Scientist: The target is bacterial S-adenosylmethionine decarboxylase proenzyme: MRSLGHQIVADFYHCDGSTLSDVDFVTDAMLEAARRANCTIVTQTFHHFSPYGVSGAVIVAESHLAIHTWPEYGYAAVDVFTCGDIIQPEDALNYLKEAFGAGQVSTMEMKRGQVDMMGVPAHELRVKPALCA

The starting design is an 86-residue minibinder: SGRERFVAAKAIIIRIMHDFARMRLAAIVENEGRDPAILDEIERSRNEFFDNLERQIAGLGSPDLRQLLRDLRRDAQERLAAVRAS

Folding the sequences together gives this model.
Amino acid sequence: MRSLGHQIVADFYHCDGSTLSDVDFVTDAMLEAARRANCTIVTQTFHHFSPYGVSGAVIVAESHLAIHTWPEYGYAAVDVFTCGDIIQPEDALNYLKEAFGAGQVSTMEMKRGQVDMMGVPAHELRVKPALCA
Amino acid sequence: SGRERFVAAKAIIIRIMHDFARMRLAAIVENEGRDPAILDEIERSRNEFFDNLERQIAGLGSPDLRQLLRDLRRDAQERLAAVRAS
């Protein structure tokens, strides 16, 4: 199904809590995930929101990846928002599963701006995906 | 230009991170209540976050980014103050 973008929400369970509380580790893992998804990184910001976990985001050309961690529960929530089909999100999520040592990953995908439902022929699409924030 | 794209991306990520901080404060209050020691730590961490962002944008020469950061820091301060007062 062709769409202007889509969002993948991924929940990572039974992760290694020590990696999830380490802002440098989480940052490096998210940047590597973006690279594995064939993304060009524009900027990133990650922060350890003491006394709890890490939150951060990576802005890539047309998309972003975001993470929230709860080390106390071994849990991480990862969002991949991509405009169009310029990102390989499965590669990013597979890497993060291994990096965080997740025992289980649950995903949900939402297609945004489905082209068939807009009634616009493919050859008339002129809108390039924008940064989807 | 590459600088304009970088500035626009930084504005977006600053807003995203501010929304994250707001969501974390709300969740902490719901689950942990309003323990002053926890709120003090949240405030300390929030100040570090904004200080770090100020450093990241310092060389960009963007009045819009500086104003955005001032507005969001003020909003975060007001939200935390409201939690302490309630």
């Amino acid at each position: 199904m062709r769409s202007l973008g889509h969002q993948i929400v991924a929940d990572f369970y039974h992760c290694d809590g020590s990696t999830l509380s380490d802002v440098d580790f989480v940052t490096d893992a998210m940047l590597e995930a973006a690279r594995r998804a064939n993304c060009t990184i524009v900027t990133q910001t990650f922060h350890h929101f003491s006394p709890y976990g890490v939150s951060g985001a990576v802005i890539v050309a047309e998309s972003h990846l975001a993470i929230h961690t709860w080390p106390e529960y071994g849990y991480a929530a990862v969002d991949v928002f991509t405009c169009g089909d310029i990102i390989q999100p499965e590669d990013a999520l597979n890497y993060l599963k291994e990096a965080f040592g997740a025992g289980q990953v649950s995903t949900m995908e939402m297609k945004r701006g489905q082209v068939d439902m807009m009634g616009v022929p493919a050859h008339e699409l002129r809108v390039k995906p924008a940064l989807c924030a | 230009s590459g600088r304009e794209r970088f500035v626009a991306a930084k504005a977006i990520i600053i807003r995203i991170m501010h929304d994250f901080a707001r969501m974390r404060l709300a969740a902490i209050v719901e689950n942990e209540g309003r323990d002053p020691a926890i709120l003090d730590e949240i405030e300390r961490s929030r100040n570090e976050f904004f200080d770090n962002l100020e450093r990241q944008i310092a060389g960009l020469g963007s009045p819009d980014l500086r104003q955005l950061l001032r507005d969001l820091r003020r909003d975060a301060q007001e939200r935390l103050a409201a939690v302490r007062a309630s």

How does it sit?

Colleague: All structures and outcomes here are predictions, with no binding measurements behind them. The binder lays two helices across the target's strands. In helix 1, I13, I16, M17 and F20 cover the sheet, while R24 hydrogen-bonds to it. Helix 2 follows the target from T45 to the loop at S50 and P51. Each chain has an F49, and the two touch.

Scientist: Take N to R at position 31, where the binder's helix 1 has no steady target contact. Does that damage the interface?

Colleague: No, binding likely holds. R31 forms a salt bridge with target E72, perhaps too exposed to water to add much. The starting design remains the current lead.

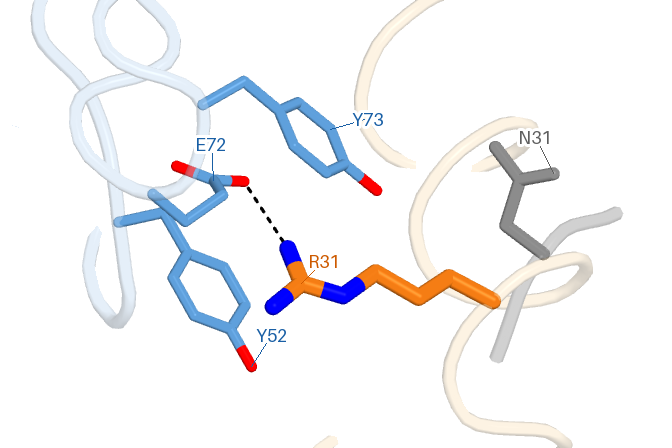
N to R at position 31 near target Y52, E72 and Y73, with the old side chain gray, the new one orange and target residues blue. Throughout, dashed lines are the polar contacts of just the one model drawn; the text goes by what most predictions agree on, which may be fewer bonds.

Scientist: Binder I13 nestles among target T43, Q44, T45, A57 and I59. With I to F at position 13, does the design bind less or more avidly?

Colleague: Far less avidly, by prediction. No reliable bound arrangement emerges, so I can only infer that the rigid ring is too bulky for a space that suits isoleucine.

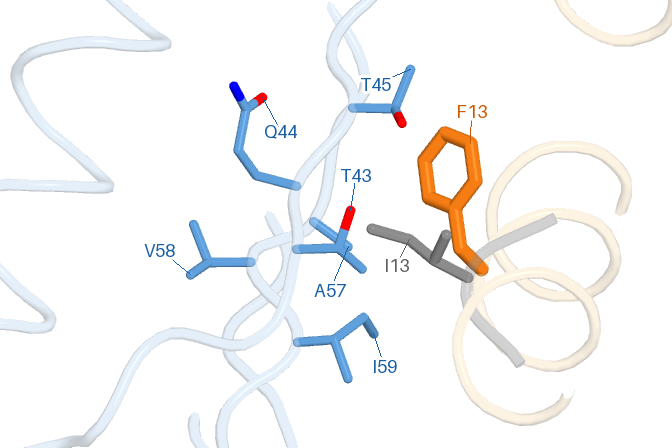
I to F at position 13, with target T43, Q44, T45, A57 and I59.

Scientist: Binder F20 lies against target S55, G56, A66 and H68. Does F to G at position 20 leave affinity intact?

Colleague: Predicted affinity actually increases, and this becomes the current lead. Glycine only grazes S55 and H68, but binder I16 now reaches target A66, M17 reaches target H47, and K10 hydrogen-bonds to target T45. Removing the ring may let the whole helix settle better on the sheet.

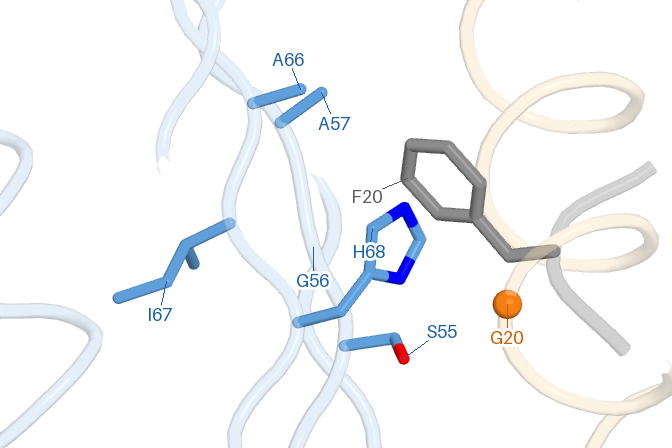
F to G at position 20, with target S55, G56, A66 and H68.

Scientist: In helix 2, S45 hydrogen-bonds to target H47 and the backbone of H48 and S50, while E48 just brushes H47. Do S to L at position 45 and E to F at position 48 make a better or a worse binder?

Colleague: A far worse one in the predictions, with no dependable placement on the target. Leucine cannot replace the bonds of serine's hydroxyl and may not fit, although the phenylalanine could share the blame.

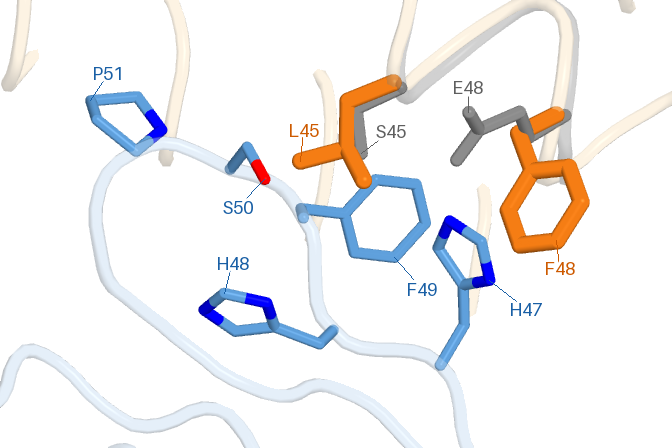
S to L at position 45 and E to F at position 48, laid onto the earlier design's pose beside target H47 through P51.

Scientist: In the current lead, N31 hydrogen-bonds to target Y73 and R46 rests on target F49. Does combining N to R at position 31 with R to I at position 46 harm the interface?

Colleague: No, it likely benefits binding, and both swaps carry forward. R31 touches target E72, and I46 keeps the contact with target F49. A compact hydrophobic side chain may suit that ring better than arginine. R31 alone was neutral, but in a different background, so the credit stays with the pair.

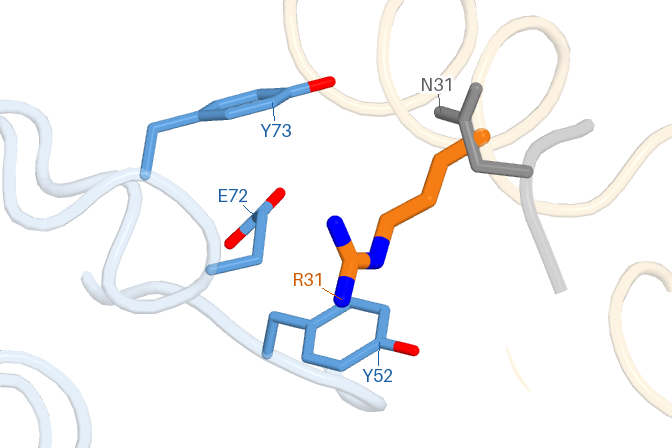
N to R at position 31, with target Y52, E72 and Y73.

Scientist: Binder A9 touches target I59, and G20 skims target S55 and H68. With A to I at position 9 and G to Y at position 20, is binding tighter or weaker?

Colleague: It is expected to be far weaker, and the binder finds no convincing pose. Both swaps add bulk facing the sheet, so either could hold helix 1 away from it.

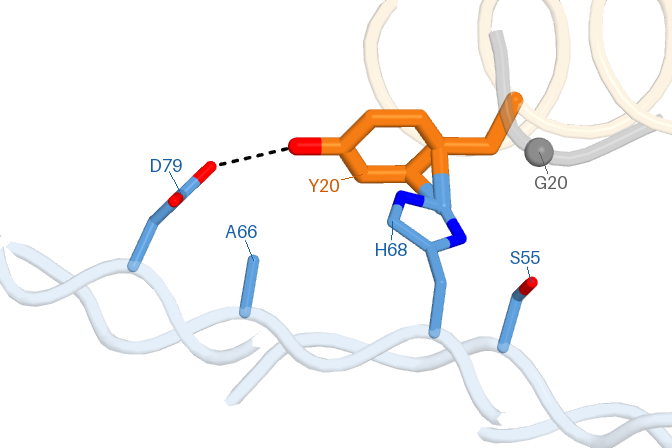
G to Y at position 20, with target S55, A66, H68 and D79.

Scientist: Binder R15 has no steady target contact, while E32 hydrogen-bonds to target Y52. Does affinity survive R to F at position 15 plus E to V at position 32?

Colleague: No, computed affinity drops. F15 finds no lasting partner, and V32 hardly reaches Y52. Valine is nonpolar and a poor helix former, which may matter, but the swaps' effects cannot be separated.

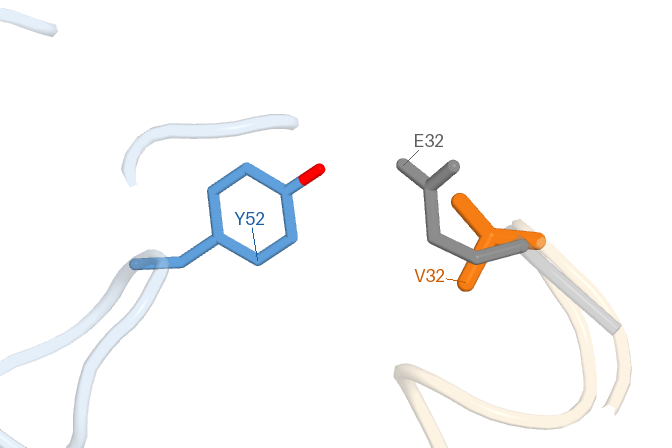
E to V at position 32, with target Y52.

Scientist: E41, in the binder's helix 2, hydrogen-bonds to target S50 and lies against S50 and P51. Is the binder better or worse with E to A at position 41?

Colleague: Worse, as modelled. Alanine retains only a faint touch on S50, and binder I13 loses target T43. Glutamate's reach and its carboxylate probably help secure the target's loop.

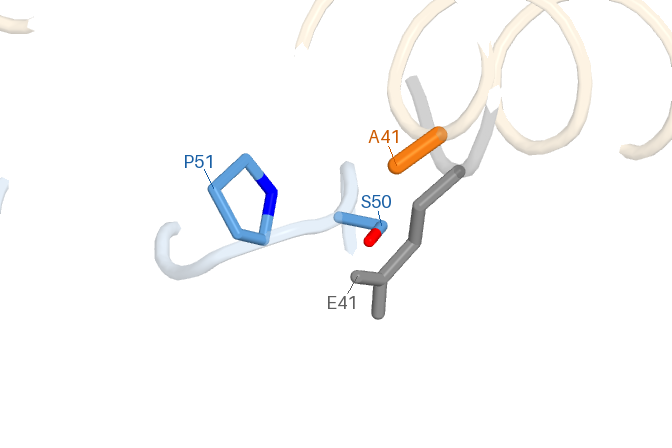
E to A at position 41, with target S50 and P51.

Scientist: Farther along helix 2, L53 only grazes target T45. Does L to N at position 53 damage the interface?

Colleague: Yes, binding likely suffers. N53 has no steady target contact, though so small a loss hardly explains the result. Leucine may support the binder's own helical packing.

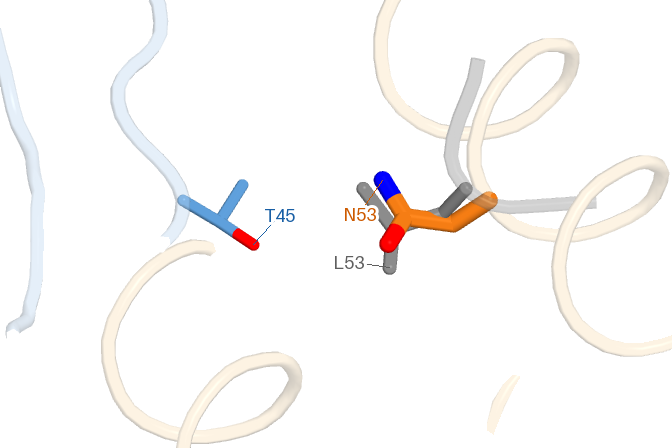
L to N at position 53, with target T45.

Scientist: Binder R24 lies along target F49 and G53, hydrogen-bonding to S55 and the backbone of V54 and T69. Does R to S at position 24 bind less or more avidly than the current lead?

Colleague: Far less avidly, the prediction says. Serine still touches target F49, but those hydrogen bonds vanish, as does the one from binder K10 to target T45. Arginine's long arm and multiple donors appear to anchor the helix.

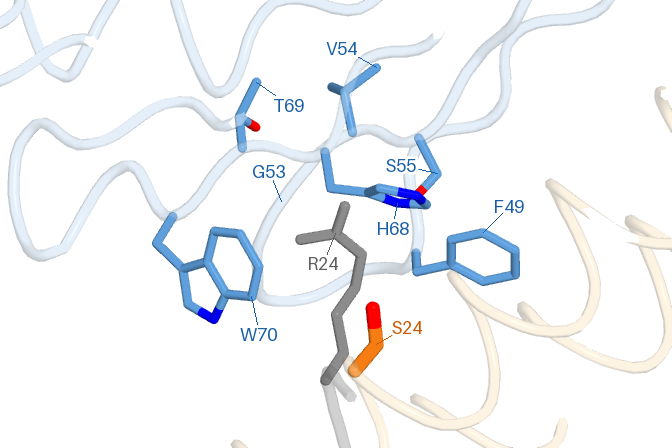
R to S at position 24, with target F49, G53, V54, S55 and T69.

Scientist: Return to binder E32 and its hydrogen bond with target Y52. Does E to D at position 32 leave affinity unchanged?

Colleague: No, predicted affinity rises, making this the current lead. Aspartate keeps the bond, and binder R24, I38 and I42 now touch Y52 as well. The shorter side chain may let the tyrosine sit closer to both helices.

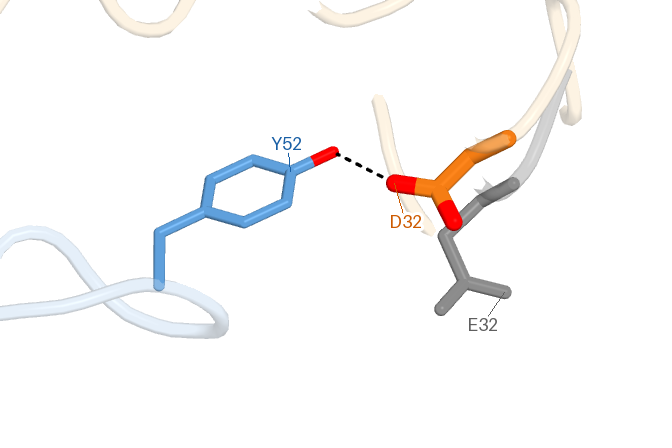
E to D at position 32, with target Y52.

Scientist: Binder G20 still scarcely meets target S55 and H68. Does G to N at position 20 give a better or a worse binder?

Colleague: A far worse one, by prediction. Asparagine contacts both and hydrogen-bonds to H68, but binder I16 loses target A66, and M17 loses target F46 and H47. The A66 and H47 contacts arrived with glycine, which suggests that a side chain here disturbs the helix's seating. Burying a polar amide may add a cost that phenylalanine avoids.

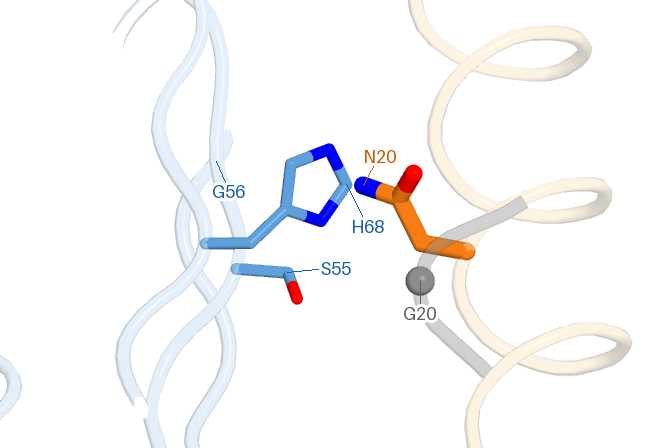
G to N at position 20, with target S55, G56 and H68.

Scientist: What about D to S at position 32, where the binder's aspartate bonds to target Y52? Does that hurt the interface?

Colleague: No, binding likely holds, and the current lead keeps D32. Serine makes no steady target contact, and binder R31 loses target E72. The bond to Y52 therefore seems dispensable, and being short and polar may matter more here.

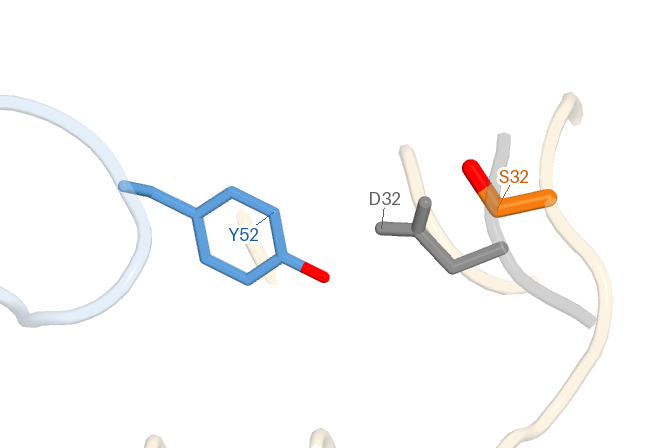
D to S at position 32, with target Y52.

Scientist: In the binder's helix 2, I42 touches target F49 and Y52. Does I to F at position 42 weaken or tighten binding?

Colleague: It is predicted to tighten it, and this becomes the current lead. F42 rests on target F49. It leaves Y52, as do binder R24 and I38, while R24 gains contact with target V54. Packing one aromatic ring against another plausibly outweighs the losses.

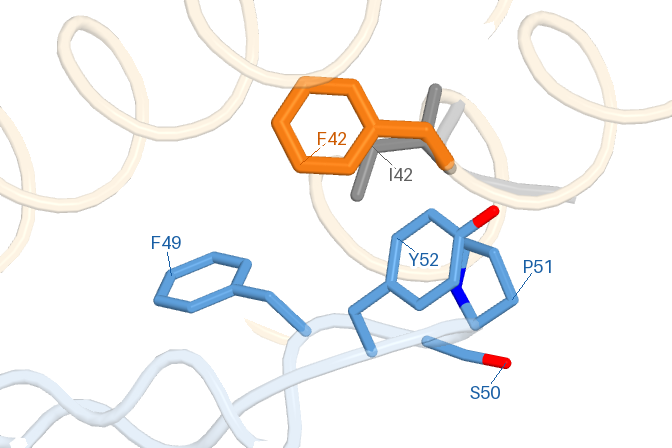
I to F at position 42, with target F49, S50, P51 and Y52.

Scientist: Binder S45 bonds to target H47, H48 and S50, and binder F49 lies against target H47 and F49. Do S to N at position 45 and F to W at position 49 preserve affinity?

Colleague: No, modelled affinity drops. N45 keeps most of the hydrogen bonds but loses the one from its backbone to H47. W49 loses target F49, and contacts shift along helix 1. Either larger side chain might upset a close fit.

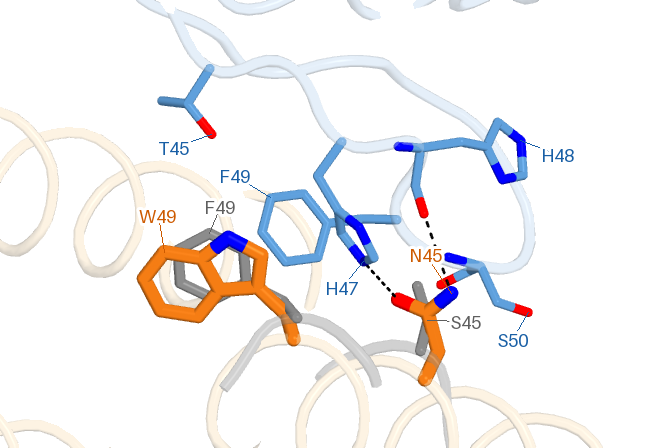
S to N at position 45 and F to W at position 49, with target H47, H48, F49 and S50.

Scientist: Binder I16 sits against target A57, H64 and A66. Does I to A at position 16 improve or worsen the binder?

Colleague: It is predicted to make it far worse. Alanine only brushes target H68, and binder M17 loses target F49. A methyl group probably leaves a gap where isoleucine buries hydrophobic surface.

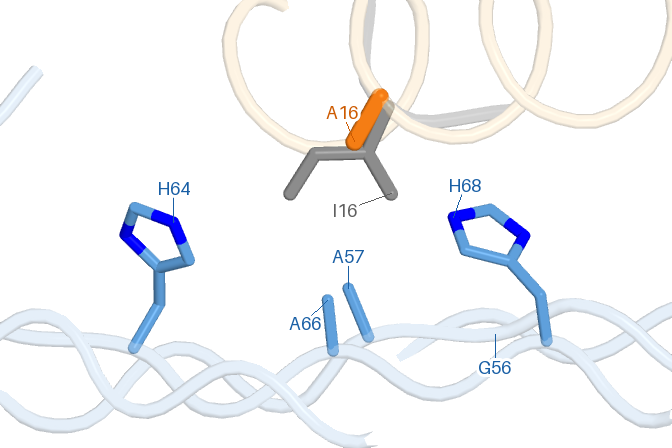
I to A at position 16, with target A57, H64, A66 and H68.

Scientist: Binder I13 now touches target Q44, T45 and I59, while M17 spans target F46, H47, F49, S55 and G56. Do I to L at position 13 and M to L at position 17 damage the interface?

Colleague: Yes, binding likely suffers. L13 trades target T45 for A57, and L17 keeps only S55 and G56. Methionine's flexible reach may be what is missed, though neither swap appears alone.

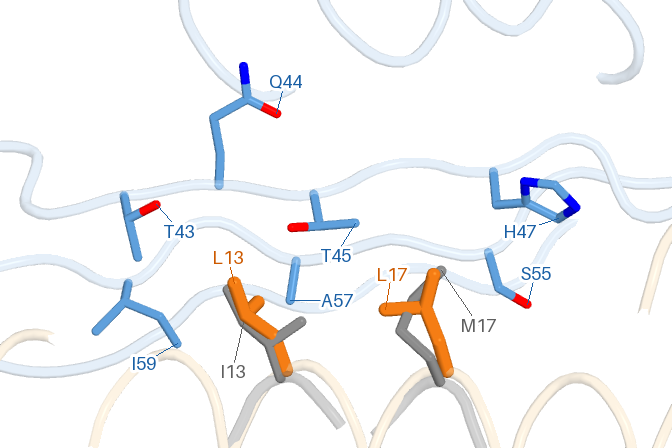
I to L at position 13 and M to L at position 17, with target Q44, T45, H47, S55, A57 and I59.

Scientist: Which design comes out best overall?

Colleague: The one with F to G at position 20, N to R at position 31, E to D at position 32, I to F at position 42 and R to I at position 46. It is predicted to bind far better than the start, and its interface is modelled with confidence.

Its sequence is: SGRERFVAAKAIIIRIMHDGARMRLAAIVERDGRDPAILDEFERSINEFFDNLERQIAGLGSPDLRQLLRDLRRDAQERLAAVRAS

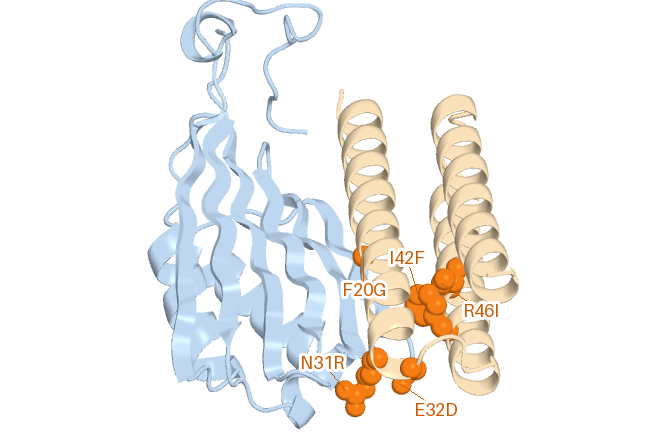
The whole final complex, with the target pale blue, the binder pale orange and side chains that differ from the start as orange spheres.

Scientist: So what does this target want from a binder?

Colleague: The predictions favor a helix lying close against the sheet, with hydrophobic I13, I16 and M17 filling the surface, glycine at position 20 leaving room, and R24 reaching the target's backbone. On helix 2, they favor E41 and a small S45 for hydrogen bonds along target H47 to S50, with binder F42, I46 and F49 surrounding target F49 and leucine kept at position 53. Near target Y52, a short polar residue suits binder position 32, while a salt bridge to target E72 seems to add little.

They argue against a ring at binder position 13, filling the space at 20, or trimming the side chains at 16, 24 and 41. Enlarging position 45 also looks risky, though that evidence comes only from paired swaps.